Substitutions in a nanobody against a bacterial carrier domain

A tyrosine on one of the target's helices, beside a serine and close to a run of hydrophobic side chains, is the landmark of this binding site. The target is a carrier domain-containing protein from Alphaproteobacteria, possibly a single domain of it, and the binder is a nanobody. Every structure and every change in binding described here is computed, not measured.

Target sequence: MDPKIADAIAAALSEVTERPVSNVTADMRFDRDFDLDSYMFVQFLLGLEDKVPGLRFDPESIGQAGFNTMGSLADHIAGRVSATGEMADA

Starting binder: QVKLQESGGGLVQPGGSLRLSCASSVPLSVLILLGWYRQAPGKQRELVAGIKGREDTDYADSVKGRFTISRDDAKNTVFLQMNSLTTEDTAVYYCNALTSEDGLLYVYWGQGTQVTVSS

Predicted structure:
Amino acid sequence: MDPKIADAIAAALSEVTERPVSNVTADMRFDRDFDLDSYMFVQFLLGLEDKVPGLRFDPESIGQAGFNTMGSLADHIAGRVSATGEMADA
Amino acid sequence: QVKLQESGGGLVQPGGSLRLSCASSVPLSVLILLGWYRQAPGKQRELVAGIKGREDTDYADSVKGRFTISRDDAKNTVFLQMNSLTTEDTAVYYCNALTSEDGLLYVYWGQGTQVTVSS
Repeated sequence: MDPKIADAIAAALSEVTERPVSNVTADMRFDRDFDLDSYMFVQFLLGLEDKVPGLRFDPESIGQAGFNTMGSLADHIAGRVSATGEMADA
Repeated sequence: QVKLQESGGGLVQPGGSLRLSCASSVPLSVLILLGWYRQAPGKQRELVAGIKGREDTDYADSVKGRFTISRDDAKNTVFLQMNSLTTEDTAVYYCNALTSEDGLLYVYWGQGTQVTVSS
């Protein structure tokens, strides 16, 4: 998992849960390991948009991609930003 | 594939009312969360009102008592009744929905409708 993307995920989780979050792993689930309800999940994605340049979770950007683990989310983000050349250097 | 289309925005005087509509391309029963968010210029998009199921509603503190979220399953439409509007309610309002399939969460947004509260 890309370290810059992992750091952005941890930062967004910390804001939504209002507690420090670090050491996010690919197998972690946002519903099981962080107790995110439906509202918190939306707030988490909005927080990621602020932390990852060029990332937007709108119909054109997200498509039909579904997410259940931090790894699947991180892979989606890496694919998007690699295509734009913004965060791929990390 | 869920498509959401907002309507009902516009210009209104302080103290006035507007009713926003969000038409869904799918039955509302397949959606696990429906809601309205808003974004004022220079601010982050924020929750205004959400509804889970038929009765489980949640509201931002700034809109409690003034705004009401509701749903009409026969029309596949979610509404936001906005009363006692102030200039602080000026924003683009977005419809939002979540689905769950095979343990995967999918998030959908509409394109937004502008609400402007101005004397």

Numbering is sequential along each chain and follows no antibody scheme. At the start, the binder's Leu33, Leu47, Lys52 and Asp58 gather around the landmark, target Tyr39. Framework residues Tyr37 and Trp109 cover the target's Val42 and Leu46. The binder's third complementarity-determining region (CDR3) runs past target Phe41 and along the loop from Ala65 to Asn68. All substitutions are in the binder, and each variant is built from the best design so far.

1. With alanine in place of Gly50, glutamine in place of Leu98 and valine in place of Leu105, predicted affinity is lower than at the start. The glycine's backbone had hydrogen-bonded to target Tyr39, while Leu98 lay against target Ser38 and Val42, and Leu105 against Phe41. The variant cannot be placed reliably on the target, so a loss of hydrophobic contact is only a possible explanation.

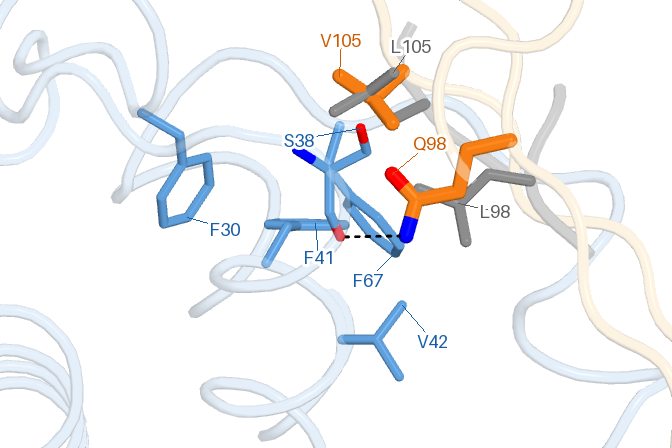
Valine in place of Leu105 and glutamine in place of Leu98 near target Ser38, Phe41 and Val42, with old side chains gray, new ones orange and target residues blue. In every panel, a dashed line is a polar contact in that particular model; the text follows the consensus of the predictions, so the two can differ.

2. With valine in place of Lys52, lysine in place of Tyr106 and phenylalanine in place of Val107, modelled binding is worse. The original residues met the target at Tyr39, at Ala65 and Gly66, and at Phe41 and Leu45, respectively. No dependable complex emerges, though a charged lysine seems a poor substitute for a ring lying along a loop.

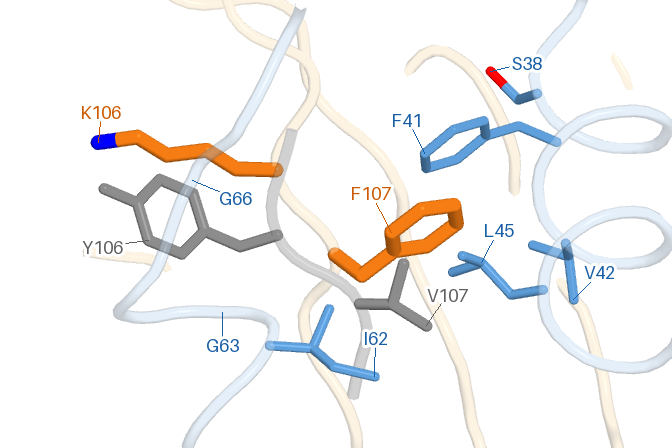
Phenylalanine in place of Val107 and lysine in place of Tyr106, near target Phe41, Leu45 and Gly66.

3. Threonine in place of Ile51, valine in place of Leu98 and phenylalanine in place of Leu104 leave the predicted interaction about the same. In CDR2, Thr51 gains a backbone hydrogen bond to target Tyr39. In CDR3, the shorter Val98 only grazes target Ser38 and Val42, and Phe104 covers Gly66, Phe67 and Asn68 as leucine did. Gains and losses may cancel, and the starting design is retained.

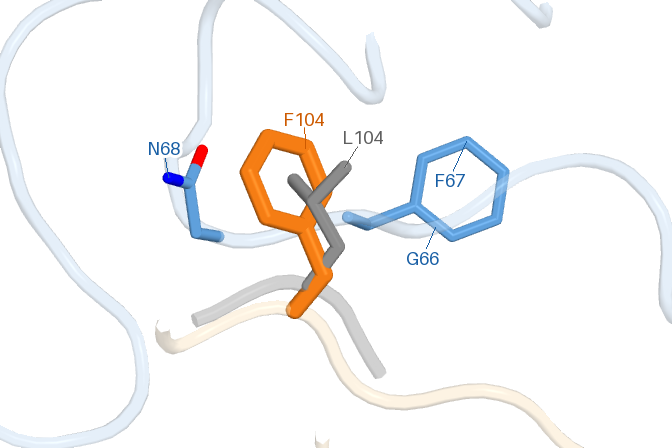
Phenylalanine in place of Leu104, beside target Gly66, Phe67 and Asn68.

4. Introducing aspartate in place of Lys52, alanine in place of Leu104 and phenylalanine in place of Leu105 decreases the computed affinity. Alanine has little side chain to offer the target loop that Leu104 covered. The binder's placement is uncertain, however, and any of the three could be responsible.

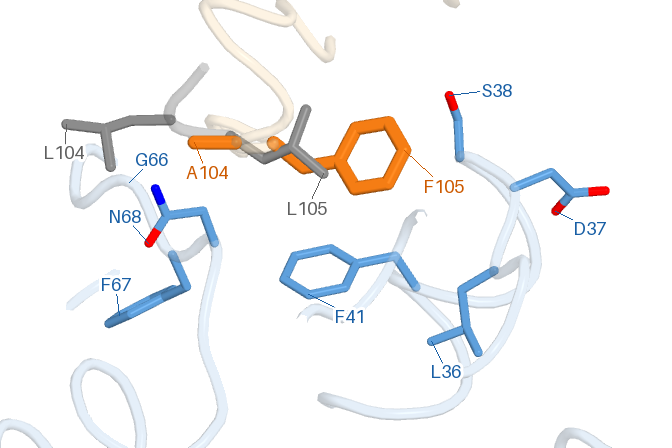
Phenylalanine in place of Leu105 and alanine in place of Leu104, near target Phe41, Gly66 and Phe67.

5. With isoleucine in place of Leu33, asparagine in place of Asp56 and arginine in place of Tyr106, expected affinity is lower. Leu33, in CDR1, had rested on target Ser38 and Tyr39, whereas Asp56 hardly reached Tyr39. The new contacts cannot be established, but as in variant 2, a positive charge has displaced the ring beside target Ala65 and Gly66.

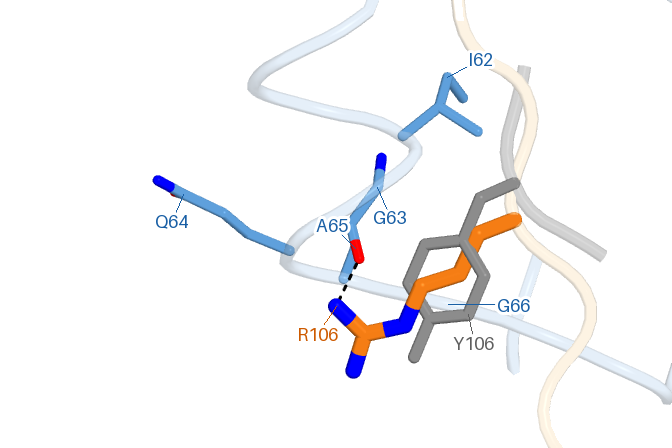
Arginine in place of Tyr106, near target Gln64, Ala65 and Gly66.

6. With valine in place of Leu98 and phenylalanine in place of Leu105, predicted binding is better, and both substitutions are carried forward. Phe105 keeps the contact with target Phe41 and reaches Asp37 and Ser38, although the backbone hydrogen bond to Phe67 is lost. Val98 makes lighter contact than leucine and brought no net gain in variant 3. The new ring is thus the likelier contributor, though variant 4 shows that it does not guarantee an improvement.

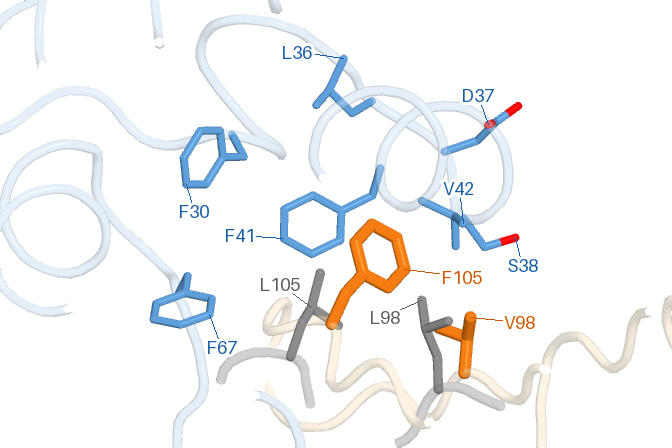
Phenylalanine in place of Leu105 and valine in place of Leu98, near target Asp37, Ser38, Phe41 and Val42.

7. Valine in place of Leu33 and tryptophan in place of Phe105 weaken the modelled interaction. Val33 still meets target Ser38 and Tyr39. Trp105 extends to target Asp31 and Leu36 and restores the backbone bond to Phe67, while binder Lys52 leaves Tyr39. The contacts do not clearly explain the result, and touching more of the target need not mean a better fit.

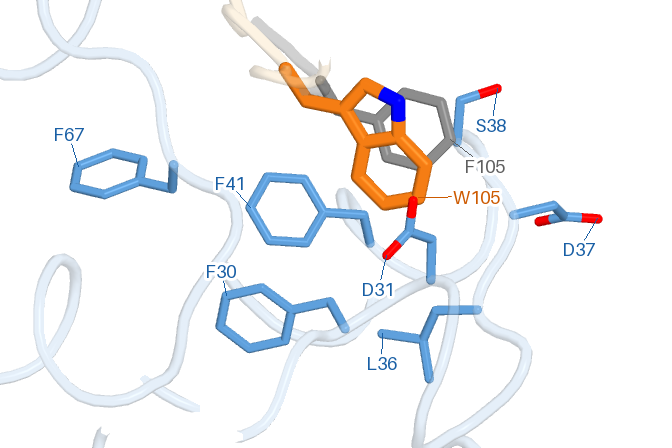
Tryptophan in place of Phe105, among target Asp31, Leu36, Phe41 and Phe67.

8. Introducing glutamate in place of Gly50 and isoleucine in place of Asp102 sharply decreases predicted affinity. Gly50 had been in slight contact with target Tyr39, and Asp102 with target Arg29. No reliable arrangement is found. Glutamate may crowd the tyrosine, or the aspartate's attraction to the arginine may be missed.

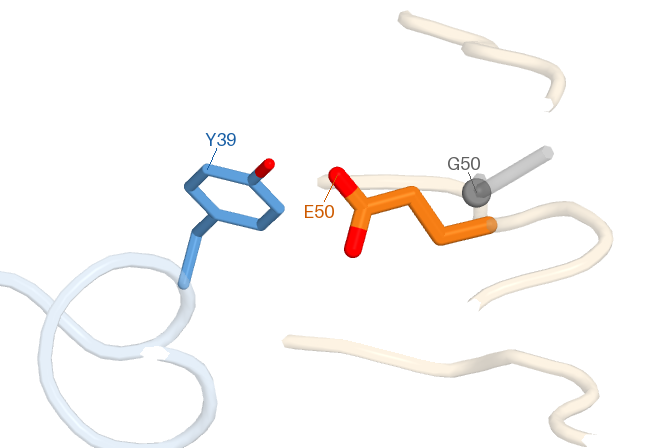
Glutamate in place of Gly50, beside target Tyr39.

9. With serine in place of Ile32, arginine in place of Asp58 and phenylalanine in place of Tyr106, computed affinity is higher, and all three are kept. Ser32 largely withdraws from target Ser38, while Arg58 lies against Tyr39, which the aspartate had only brushed. Arginine's flat, charged end suits an aromatic ring, a plausible source of the gain. Phe106 still covers target Ala65 and Gly66, so the hydroxyl appears dispensable there.

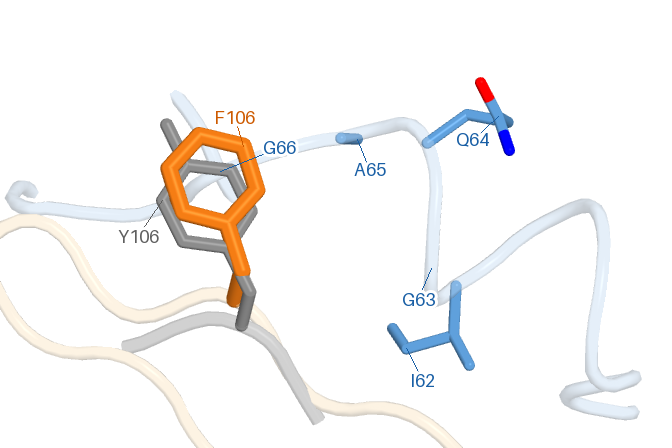
Phenylalanine in place of Tyr106, beside target Ala65 and Gly66.

10. With phenylalanine in place of Arg58, tyrosine in place of Leu104 and tyrosine in place of Val107, predicted binding is worse than that of the best design so far. Phe58 stays on target Tyr39, and Tyr104 adds a hydrogen bond to Asn68. Tyr107 reaches target Phe57 and Ile62 but lacks the valine's backbone bond to Gly63. Its bulk may push CDR3 out of position.

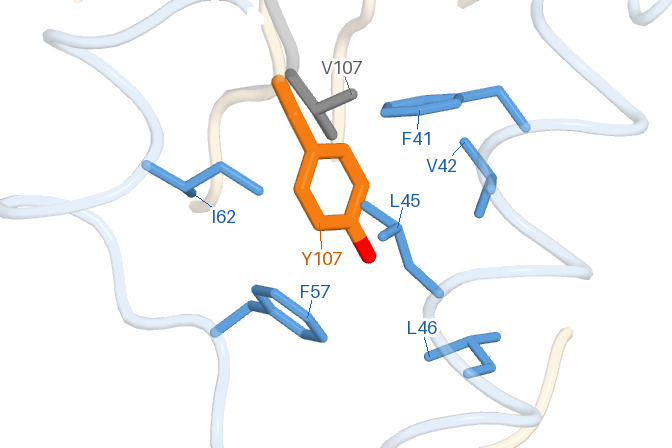
Tyrosine in place of Val107, among target Phe41, Leu45, Phe57 and Ile62.

11. Aspartate in place of Lys52 and isoleucine in place of Ser100 strengthen the predicted interaction, and both are adopted. Asp52 gives up the contact with target Tyr39, and Ile100, like the serine, scarcely meets Ser38. Neither explains the gain directly, but framework Gln39 and Tyr94 now hydrogen-bond to target Arg56, suggesting that the binder settles differently. The result also casts more suspicion on Ala104 in variant 4, whose other two substitutions are now both present.

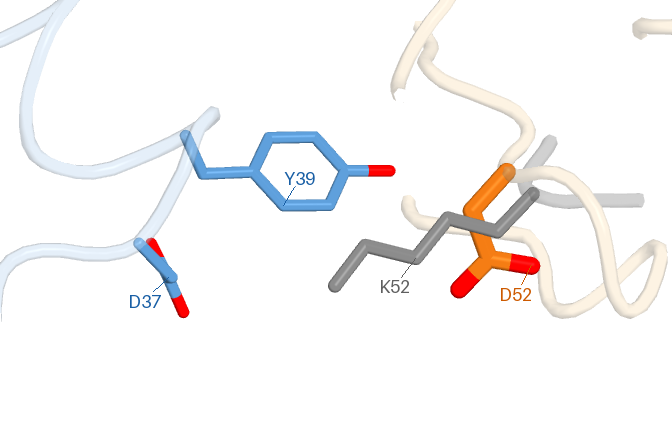
Aspartate in place of Lys52, near target Asp37 and Tyr39.

12. Introducing leucine in place of Arg58 and asparagine in place of Gly103 greatly decreases the modelled affinity. Leu58 still touches target Tyr39 but has no charge to offer its ring. Asn103, like the glycine, only skims target Arg29, Asp31, Phe67 and Asn68. Nearby, binder Phe105 slips off target Phe30 and Leu36 toward Asp37, so the glycine may permit a bend that seats this ring.

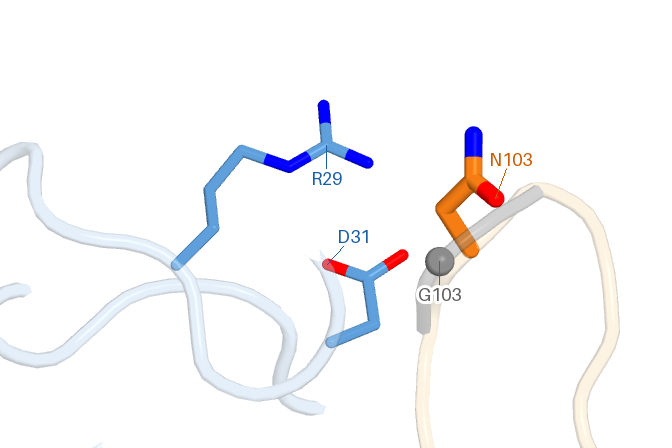
Asparagine in place of Gly103, near target Arg29 and Asp31.

13. With leucine in place of Gly103 and proline in place of Leu104, expected affinity is far lower. Leu103 makes fuller contact with target Arg29, Asp31 and Asn68, all polar partners for a greasy side chain. Pro104 loses target Asn68, binder Phe105 loses Leu36, and the framework loses bonds to target Glu49 and Arg56. Both substitutions restrict the backbone and may distort CDR3.

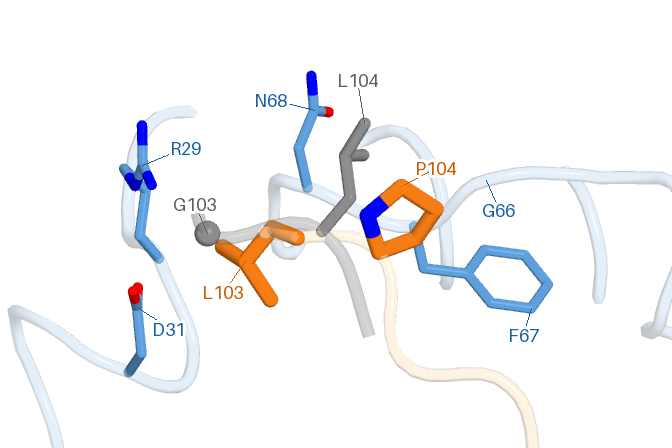
Proline in place of Leu104 and leucine in place of Gly103, near target Arg29, Asp31, Phe67 and Asn68.

14. With tyrosine in place of Val98 and serine in place of Phe106, predicted binding is much worse. Val98 had sat against target Ser38, and Phe106 against Ala65 and Gly66. The model gives no trustworthy complex, but tyrosine may be too large for the first site and serine too small for the second.

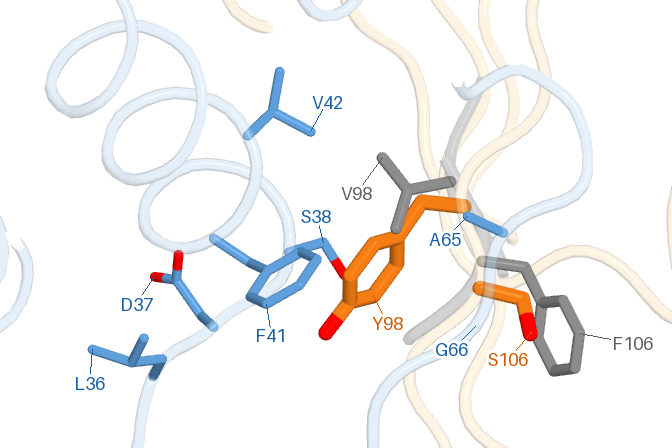
Tyrosine in place of Val98 and serine in place of Phe106, near target Ser38, Ala65 and Gly66.

15. Tyrosine in place of Leu33, leucine in place of Gly103 and valine in place of Phe105 greatly weaken the computed interaction. Tyr33 remains on target Ser38 and Tyr39, and Leu103 leans on Arg29. Val105 keeps target Phe41 and the backbone bond to Phe67 but cannot reach Phe30, Asp31 or Leu36. Vacating that pocket probably adds to any cost of replacing the glycine.

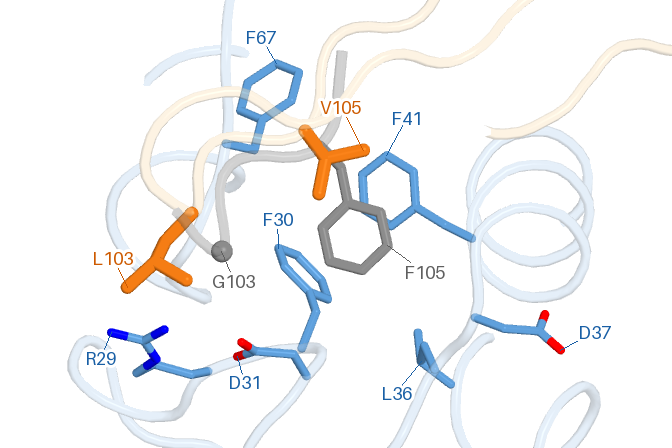
Valine in place of Phe105 and leucine in place of Gly103, near target Arg29, Phe30, Leu36 and Phe41.

16. Introducing isoleucine in place of Val30, asparagine in place of Glu55 and tyrosine in place of Phe105 greatly increases predicted affinity, and all three are carried forward. Binder positions 30 and 55 make no lasting target contact before or after. Tyr105 preserves the phenylalanine's contacts and adds hydrogen bonds to the backbone of target Asp31 and Leu36. A hydroxyl satisfying backbone groups at the edge of a hydrophobic pocket is the likeliest explanation, although it is not tested alone.

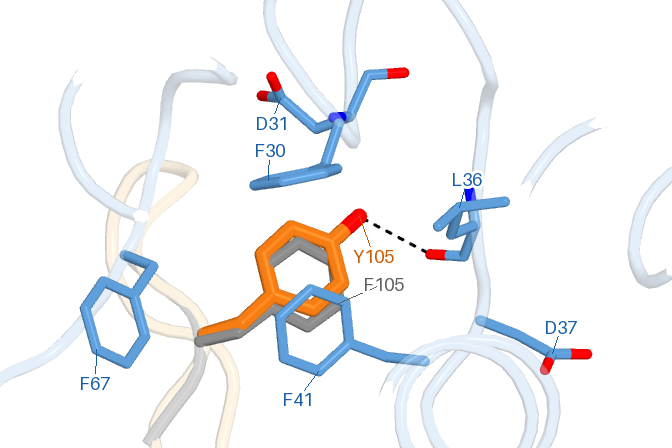
Tyrosine in place of Phe105, among target Phe30, Asp31, Leu36 and Phe41.

17. With aspartate in place of Leu33, tyrosine in place of Arg58 and phenylalanine in place of Val107, modelled affinity is far lower. Asp33 hydrogen-bonds to target Ser38 but abandons Tyr39, which Tyr58 still touches without arginine's charge. Phe107 gains target Val42 and Phe57 and loses Phe41. As in variant 10, a ring may be too bulky here.

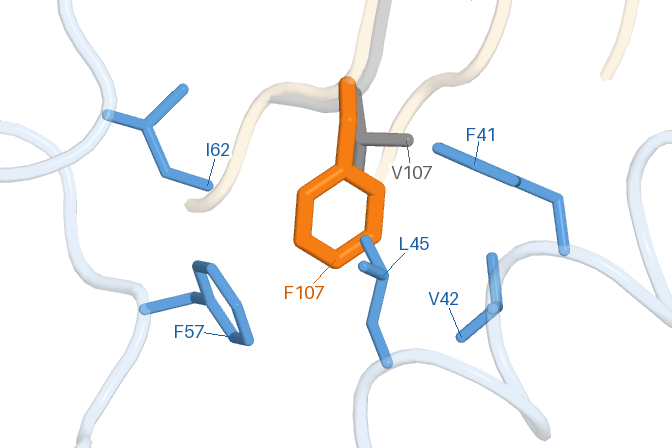
Phenylalanine in place of Val107, near target Phe41, Leu45, Phe57 and Ile62.

18. With proline in place of Leu104 and serine in place of Tyr108, predicted binding is much worse. Pro104 loses the side chain contact with target Phe67, and Ser108 no longer holds Gln64. Binder Val2 also loses its bond to Gln64, and Tyr105 its bond to Asp31. The disturbance appears to spread along CDR3.

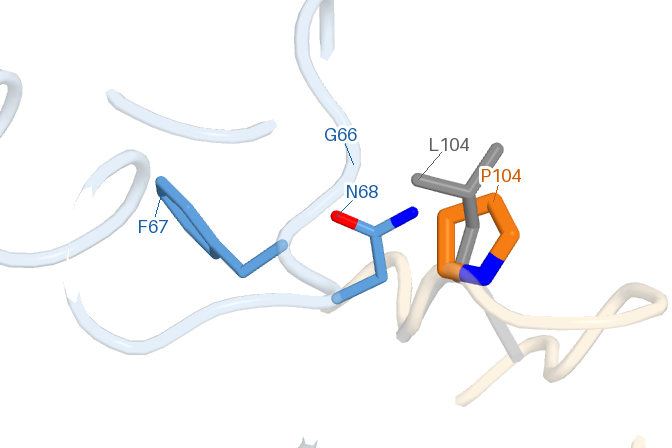
Proline in place of Leu104, beside target Gly66, Phe67 and Asn68.

The best design overall is variant 16, which includes the substitutions of variants 6, 9 and 11. Its interface is modelled with confidence, and it is predicted to bind far better than the starting nanobody.

Final binder: QVKLQESGGGLVQPGGSLRLSCASSVPLSILSLLGWYRQAPGKQRELVAGIDGRNDTRYADSVKGRFTISRDDAKNTVFLQMNSLTTEDTAVYYCNAVTIEDGLYFVYWGQGTQVTVSS

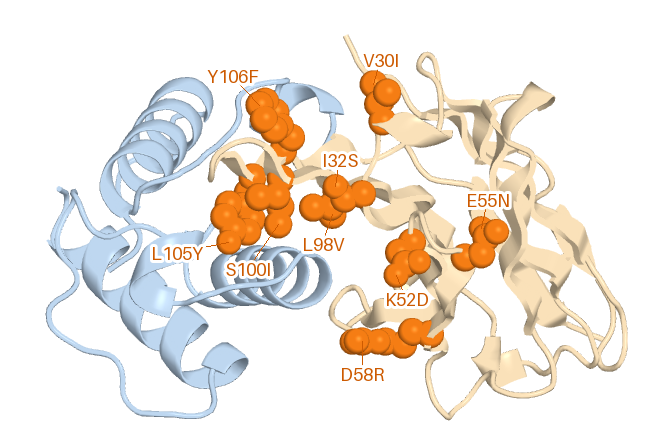
The whole final complex, with the target pale blue, the binder pale orange and side chains that differ from the start as orange spheres.

The predictions favor a binder that fills the pocket formed by target Phe30, Asp31, Leu36 and Phe41 with a tyrosine at position 105, combining ring contact with hydrogen bonds to the backbone. Along the target loop from Gln64 to Asn68, they favor leucine at binder position 104 and aromatic rings at 106 and 108. Compact valines at 98 and 107 suit target Ser38 and the patch of Phe41, Leu45 and Ile62, respectively. Around target Tyr39, the preferred binder residues are Leu33 and Arg58. The framework completes the interface: Tyr37 and Trp109 cover target Val42 and Leu46, Arg45 pairs with target Glu49, and Gln39 and Tyr94 bond to target Arg56.

Since substitutions were always made in groups, the cautions are inferences. The predictions argue against replacing the binder's Gly50, Gly103 or Leu33, or exchanging its Arg58 for an uncharged side chain. In CDR3, they disfavor glutamine or tyrosine at 98, proline or alanine at 104, valine at 105, a positive charge or serine at 106, and an aromatic ring at 107.